# Editing a minibinder against a cupin barrel protein

The target is a bacterial Cupin 2 conserved barrel domain-containing protein, or possibly one domain of it.

Target sequence: MAKMKYSKYFLHELPEEQRKKGFGRMPSMVAYTDNDIIEGSKYFSVMLMGEEATKGPGHGPHIHQDPELLVALGTDPSNPRDLGADMEMCMGPEMESHIITESTMIWVPAKFVHAPFRILKVRRPFLFIQCQYAPKLTETALKKLVSEELRDKMIFINADGKQKE

Starting minibinder: GNVIQLEDPSGAVLQIAPPESTGLIYILLLKEEGDNDMEIAALKKISKKDKEANIKALESVKPYLTEETFEKALEFLLEILSQ

Modelled complex:
Amino acid sequence: MAKMKYSKYFLHELPEEQRKKGFGRMPSMVAYTDNDIIEGSKYFSVMLMGEEATKGPGHGPHIHQDPELLVALGTDPSNPRDLGADMEMCMGPEMESHIITESTMIWVPAKFVHAPFRILKVRRPFLFIQCQYAPKLTETALKKLVSEELRDKMIFINADGKQKE
Amino acid sequence: GNVIQLEDPSGAVLQIAPPESTGLIYILLLKEEGDNDMEIAALKKISKKDKEANIKALESVKPYLTEETFEKALEFLLEILSQ
């Protein structure tokens, strides 16, 4: 049986690692790629943010090695400009708080401090899209930017960006 | 005013946030700690009104920076303090 020669450019399922992760209090992963999954692609993920996302502790301050484009995208077909949620993104070392209620794109320069990031209210599930201008996700947690009390209540992630051979 | 971000040739990253909404100047120095990893080497939050303390805070991170990067940071800080 001949395989379709361009099938390698299509990702119809979540990669195995992402499929193994549970939904607990985490948002649902909808799509995911990086250079190890589709050669030549950048880190790119799509999450469906429902009401359960409001119960999480929030994502703590961090940086990435490369620029990041974030998109919060409403799903109301009659009014896609309405995010259907209240989302907080903090920017800079001073944690300048931005409350987002409309479909919004956020530019994060390379190595620029951002977060805490939290979902405050959800009236309608929305899509949160992350693209790093890198073949693999990098992330450095900056726990010392928040009090010791908050460190135990927030999510901190470290990712070294190492590609598989 | 906007946060200034300076990337030193050593890999260190300095961010200075002006005091507009808080009255405090934030000085954050990030140092490289291996492949694609960094750590906070300094974090200072100082009232704009205390010019000497702000200059001393920036001087305290000078060992992490080349002279060129430090001079650019100092010029920016002095401009903020003069406003």
């Amino acid at each position: 049986m001949a395989k379709m020669k361009y099938s390698k450019y299509f990702l119809h399922e979540l990669p195995e690692e992402q499929r193994k992760k549970g939904f607990g209090r985490m948002p649902s992963m909808v799509a995911y790629t990086d250079n190890d999954i589709i050669e030549g692609s950048k880190y790119f993920s799509v999450m469906l943010m429902g009401e359960e996302a409001t119960k999480g502790p929030g994502h703590g301050p961090h940086i990435h090695q490369d620029p990041e484009l974030l998109v919060a995208l409403g799903t109301d077909p009659s009014n896609p400009r309405d995010l259907g949620a209240d989302m907080e993104m903090c920017m800079g070392p001073e944690m300048e708080s931005h409350i987002i209620t409309e479909s919004t794109m956020i530019w994060v320069p390379a190595k620029f401090v951002h977060a805490p990031f939290r979902i405050l209210k959800v009236r309608r599930p929305f899509l949160f899209i992350q693209c790093q201008y890198a073949p693999k996700l990098t992330e450095t947690a900056l726990k010392k930017l928040v009090s010791e009390e908050l460190r135990d209540k927030m999510i901190f992630i470290n990712a070294d960006g190492k590609q598989k051979e | 005013g906007n946060v200034i971000q300076l990337e030193d040739p050593s890999g260190a990253v300095l961010q200075i946030a002006p005091p507009e909404s808080t009255g405090l100047i934030y000085i954050l120095l990030l140092k490289e700690e291996g492949d694609n990893d960094m750590e906070i080497a300094a974090l200072k939050k100082i009232s704009k009104k205390d010019k000497e303390a702000n200059i001393k805070a920036l001087e305290s991170v000078k060992p992490y920076l080349t002279e060129e990067t430090f001079e650019k940071a100092l010029e920016f800080l002095l401009e903020i303090l003069s406003q």

Every structure and binding effect here is a computer prediction, not a measurement.

1. For the L30I variant, binding to the target probably deteriorates sharply. On the binder's third strand, L30 rests against the target's I63 and L142, but with isoleucine the model finds no convincing complex. The two side chains are the same size, so this hydrophobic patch seems sensitive to shape. The starting sequence remains the working design.

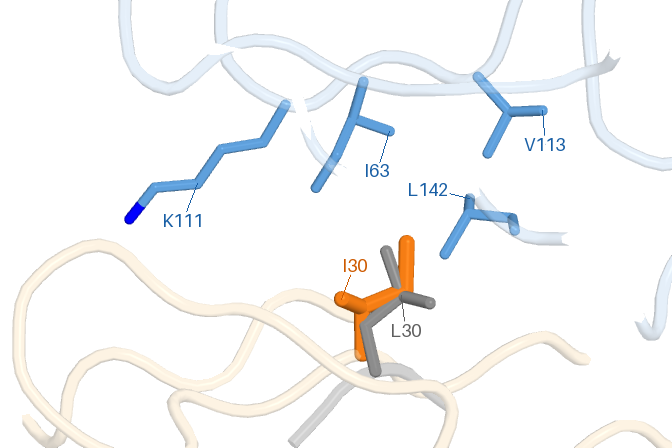
L30I, with the old side chain in gray, the new one in orange, and target residues I63, K111, V113 and L142 in blue. Throughout, dashed lines are the polar contacts of just the one model drawn; only those that persist from model to model count as bonds in the text.

2. L28V, applied to the working design, yields a binder predicted to be looser. Valine still touches the target's P93 from the third strand, but elsewhere the binder's N36 and I40 lose target residues Q65 and K144, respectively. A shorter side chain may change how the whole sheet sits. L28 stays.

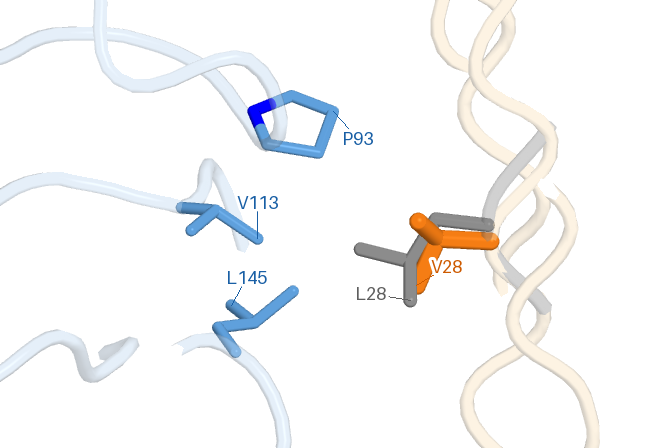
L28V beside target residues P93, V113 and L145.

3. From what the model says, V13A likely diminishes binding greatly. V13, on the binder's second strand, lies against the target's K111, and the alanine design cannot be placed reliably. Lysine has a long hydrocarbon stem, which alanine may be too small to cover. The edit is dropped.

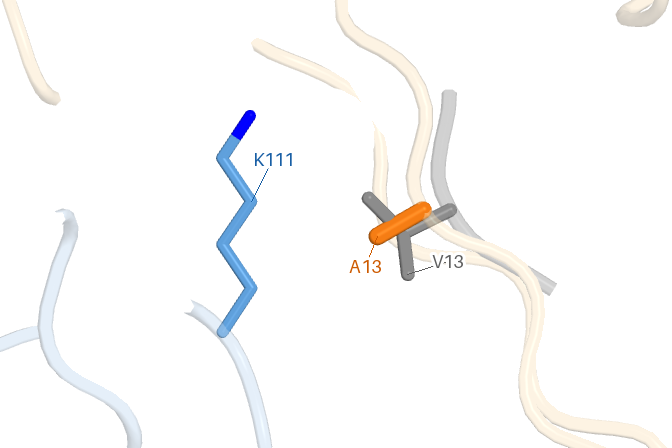
V13A and the target's K111.

4. With Q5E, binding probably falls off steeply. The binder's first-strand Q5 hydrogen-bonds to the backbone of the target's A110, and no trustworthy complex emerges after the swap. Glutamate has nearly the same shape, but it adds a charge and its side chain cannot donate a hydrogen bond. Either could be the cause, and Q5 is kept.

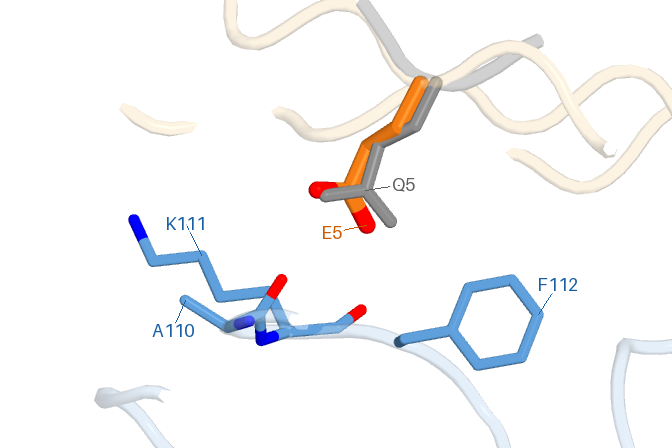
Q5E near target residues A110, K111 and F112.

5. L28Y yields what is expected to be a much looser binder. Leucine here meets the target's P93, whereas tyrosine leaves the binder's placement uncertain. Since the smaller valine also fares worse, the space appears suited to a medium-sized hydrophobic side chain. The working design is unchanged.

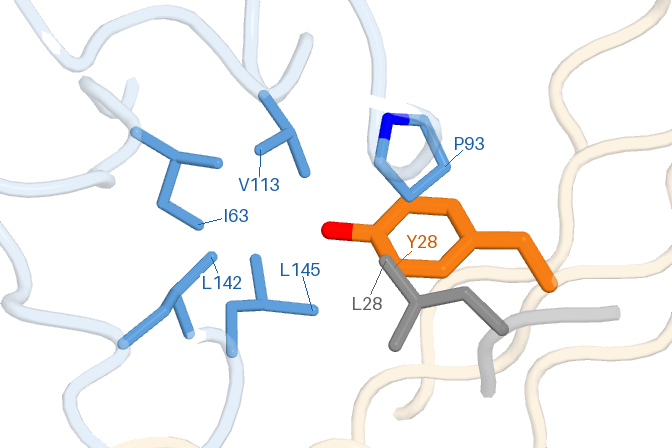
L28Y among target residues I63, P93, V113, L142 and L145.

6. According to the model, M38Y likely has little effect on binding. The binder's fourth-strand M38 touches the target's I63 and K111. Tyrosine keeps only I63, while the binder's N36 gains a backbone hydrogen bond to the target's T140. The loss and gain may cancel, and M38 stays.

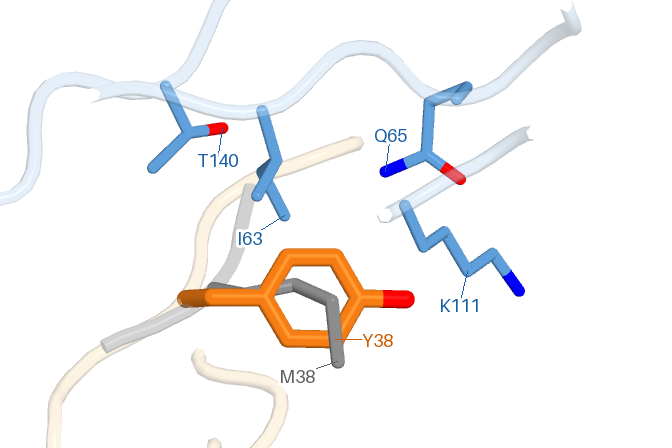
M38Y with target residues I63, Q65, K111 and T140.

7. For the M38V variant, binding probably deteriorates. Methionine's contacts with the target's I63 and K111 give way to a complex too uncertain to interpret. Methionine and tyrosine both reach well out from the strand, so valine may simply be too short. It is not adopted.

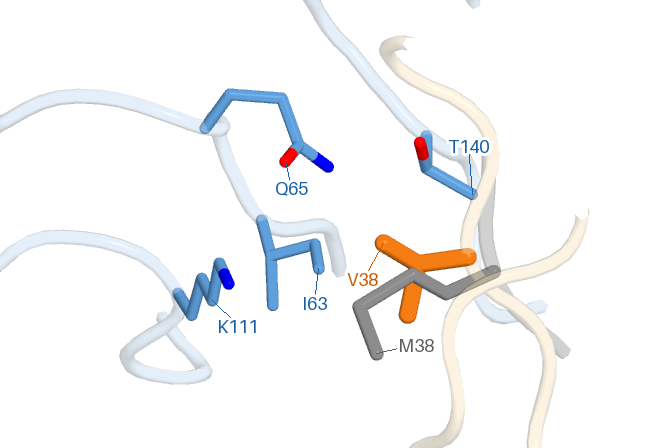
M38V with target residues I63, Q65, K111 and T140.

8. L43Y yields a binder predicted to be tighter. On the binder's fourth strand, leucine touches only the target's L145. Tyrosine keeps that contact, reaches the target's P93 and hydrogen-bonds to its backbone, a plausible benefit of a ring tipped with a hydroxyl. The binder's Q15 and L28 also pick up target residues F112 and V113, respectively. This becomes the working design.

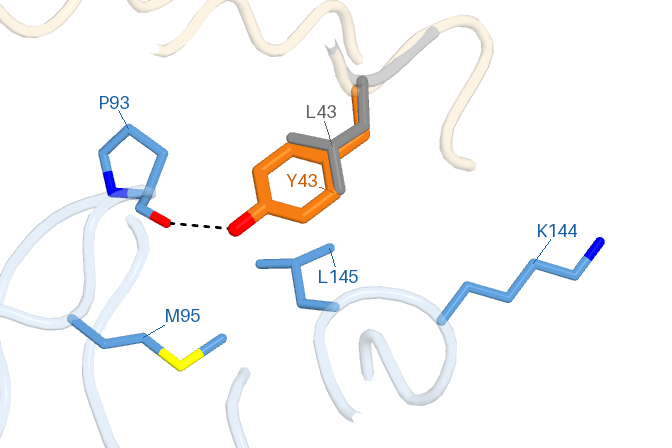
L43Y alongside target residues P93, M95, K144 and L145.

9. From what the model says, Q5I, E7D and L28Y together likely diminish binding severely. In the working design, Q5 bonds to the backbone of the target's A110, first-strand E7 forms a salt bridge with the target's K111, and L28 sits against the target's P93, V113 and L145. The edited binder has no dependable placement. L28Y was damaging alone and could be enough to explain this, so the other two cannot be judged. None is kept.

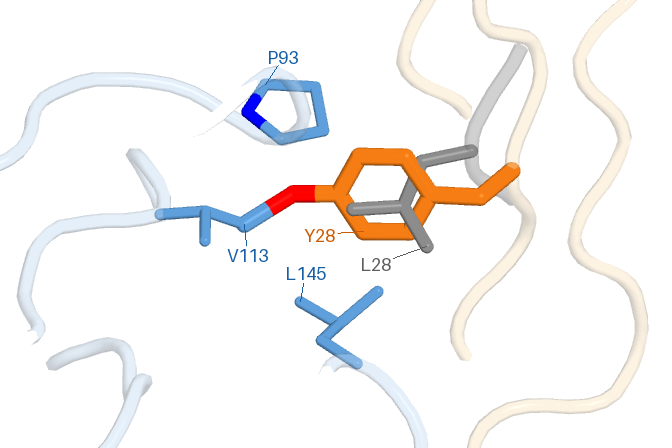
L28Y, one of the three edits, with target residues P93, V113 and L145.

10. For the V13L variant, binding probably weakens a great deal. Leucine still meets the target's K111, but the binder's A17, N36 and D37 lose their respective contacts with target residues E94, T138 and T140. The extra bulk may nudge the binder out of position. With both a smaller and a larger replacement faring badly, valine looks like a close fit, and it stays.

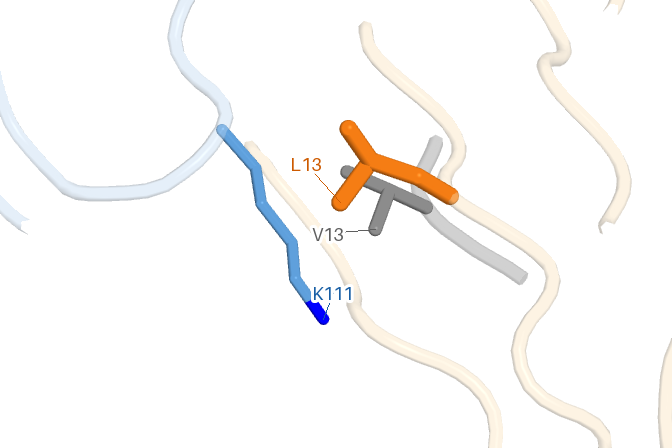
V13L next to the target's K111.

11. L24K, I40E and P63E, applied together, yield tighter predicted binding. Binder positions 24, on the third strand, and 63, in the first helix, make no lasting contact with the target before or after. On the fourth strand, I40 touches the target's L142, K144 and L145, and glutamate retains the last two. A negative charge near K144 may help, but the contacts show no clear gain and no edit can be credited alone. All three enter the working design.

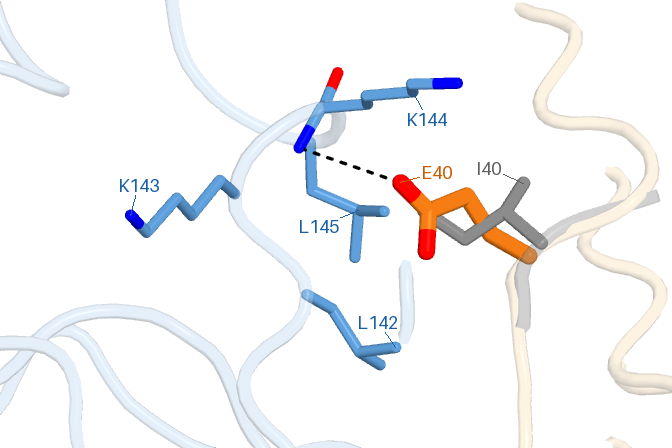
I40E, one of the three edits, with target residues L142, K143, K144 and L145.

12. The model suggests that N36D, D37N and E40I together diminish binding. The binder's loop residue N36 touches the target's Q65 and T138 and bonds to the backbone of its D160, whereas aspartate makes only a backbone hydrogen bond to Q65. Binder position 37 loses its hydrogen bond to the target's T140, and the binder's M38 parts from the target's K111. Isoleucine at 40 regains the target's L142, apparently without making up the difference. The blame cannot be divided, and all three are discarded.

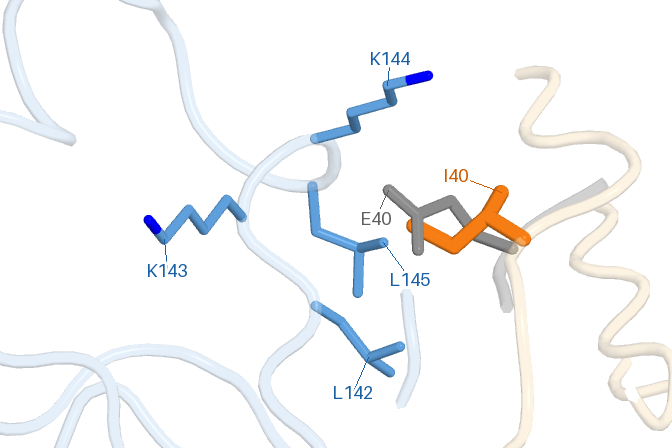
E40I, one of the three edits, with target residues L142, K143, K144 and L145.

13. For the P19S variant, binding to the target probably improves. Proline and serine both touch the target's E94 from the binder's second strand, and the binder's Q5 now also meets the target's F112. Removing proline's backbone constraint may let the strand settle better, though the local contact does not explain the gain. S19 is carried forward.

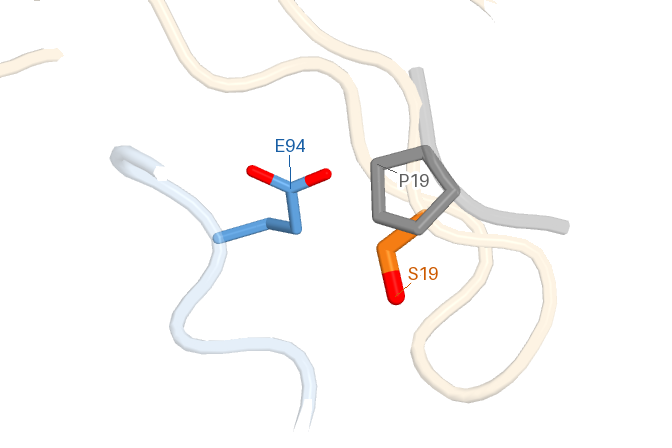
P19S and the target's E94.

14. Q15W yields a far looser binder in the prediction. The binder's second-strand Q15 lies against the target's P93 and F112 and hydrogen-bonds to the target backbone at K111 and V113. Tryptophan touches G92, P93, F112 and V113 on the target but makes neither bond. The binder's Q5 shifts its bond from the target's A110 to K111 and leaves F112, while the binder's L28 loses the target's V113. The large ring seems to displace its neighbors, and a new bond from the binder's E40 to the target's K143 backbone does not compensate. Q15 stays.

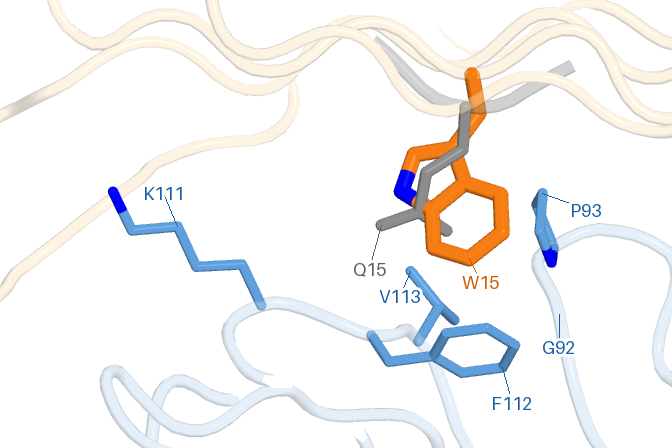
Q15W among target residues G92, P93, K111, F112 and V113.

15. From what the model says, Q15T likely leaves binding about the same. Threonine keeps only the contact with the target's P93, giving up F112 and the backbone bonds. Those bonds therefore look dispensable, which points to bulk as tryptophan's problem. The working design retains Q15.

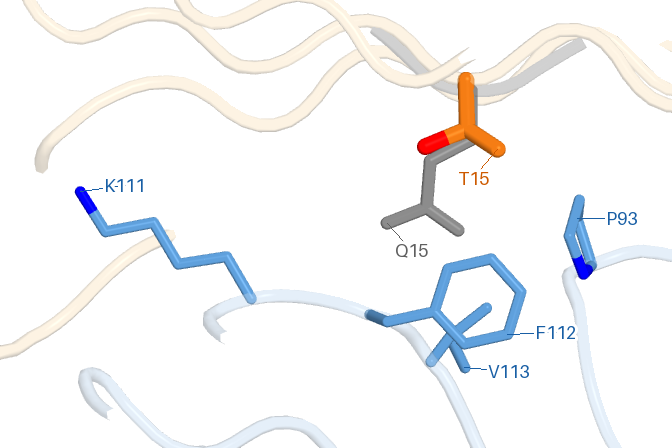
Q15T with target residues P93, K111, F112 and V113.

16. With E40F, binding probably persists roughly unchanged. In the working design, E40 now touches the target's L142, K144 and L145 and bonds to the K144 backbone. Phenylalanine only rests against K144 and L145. The binder's Q5, N36 and M38 also lose target residues F112, D160 and K111, respectively. The contacts do not explain why this costs so little. E40 is retained.

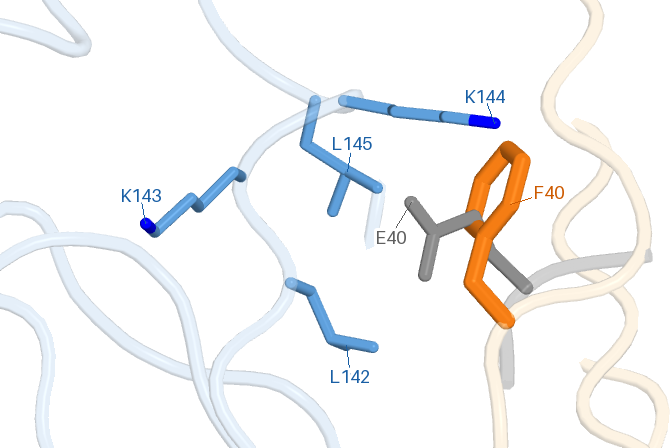
E40F beside target residues L142, K143, K144 and L145.

The best overall is design 13, which carries P19S, L24K, I40E, L43Y and P63E. It is predicted to bind far better than the starting minibinder, and its interface is modelled with confidence.

Final sequence: GNVIQLEDPSGAVLQIAPSESTGKIYILLLKEEGDNDMEEAAYKKISKKDKEANIKALESVKEYLTEETFEKALEFLLEILSQ

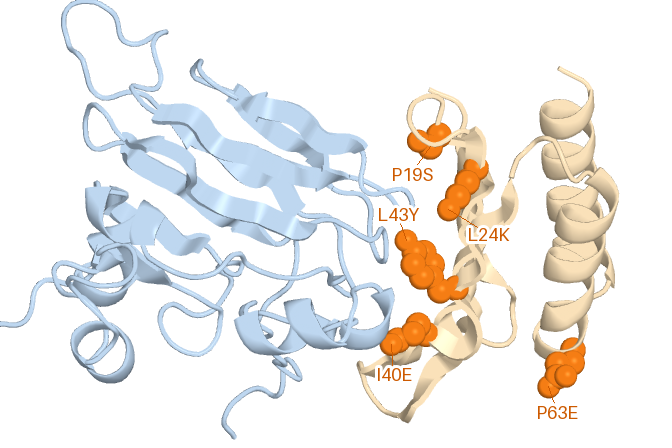
The final complex, with the target in pale blue, the binder in pale orange and the side chains that differ from the start as orange spheres.

The predictions favor a binder whose strands present closely fitted hydrophobic side chains: valine at 13 against the target's K111, leucine at 28 against its P93, V113 and L145, and leucine at 30 against its I63 and L142. They also favor polar groups that reach the target's backbone, with glutamine at 5 bonding to A110 and tyrosine at 43 bonding to P93, and they prefer serine to proline at 19. The binder's E7 salt bridge and N36 loop contacts are reasonable to preserve, as are its D37, K24 and E63, though these positions were only edited in groups.

Other binder positions are more forgiving in the model. Position 38 takes methionine or tyrosine, 15 takes glutamine or threonine, and 40 takes glutamate or phenylalanine. The predictions argue against resizing 13 or 28, moving the side-chain branch at 30, putting an acid at 5, shortening 38 to valine, or placing tryptophan at 15.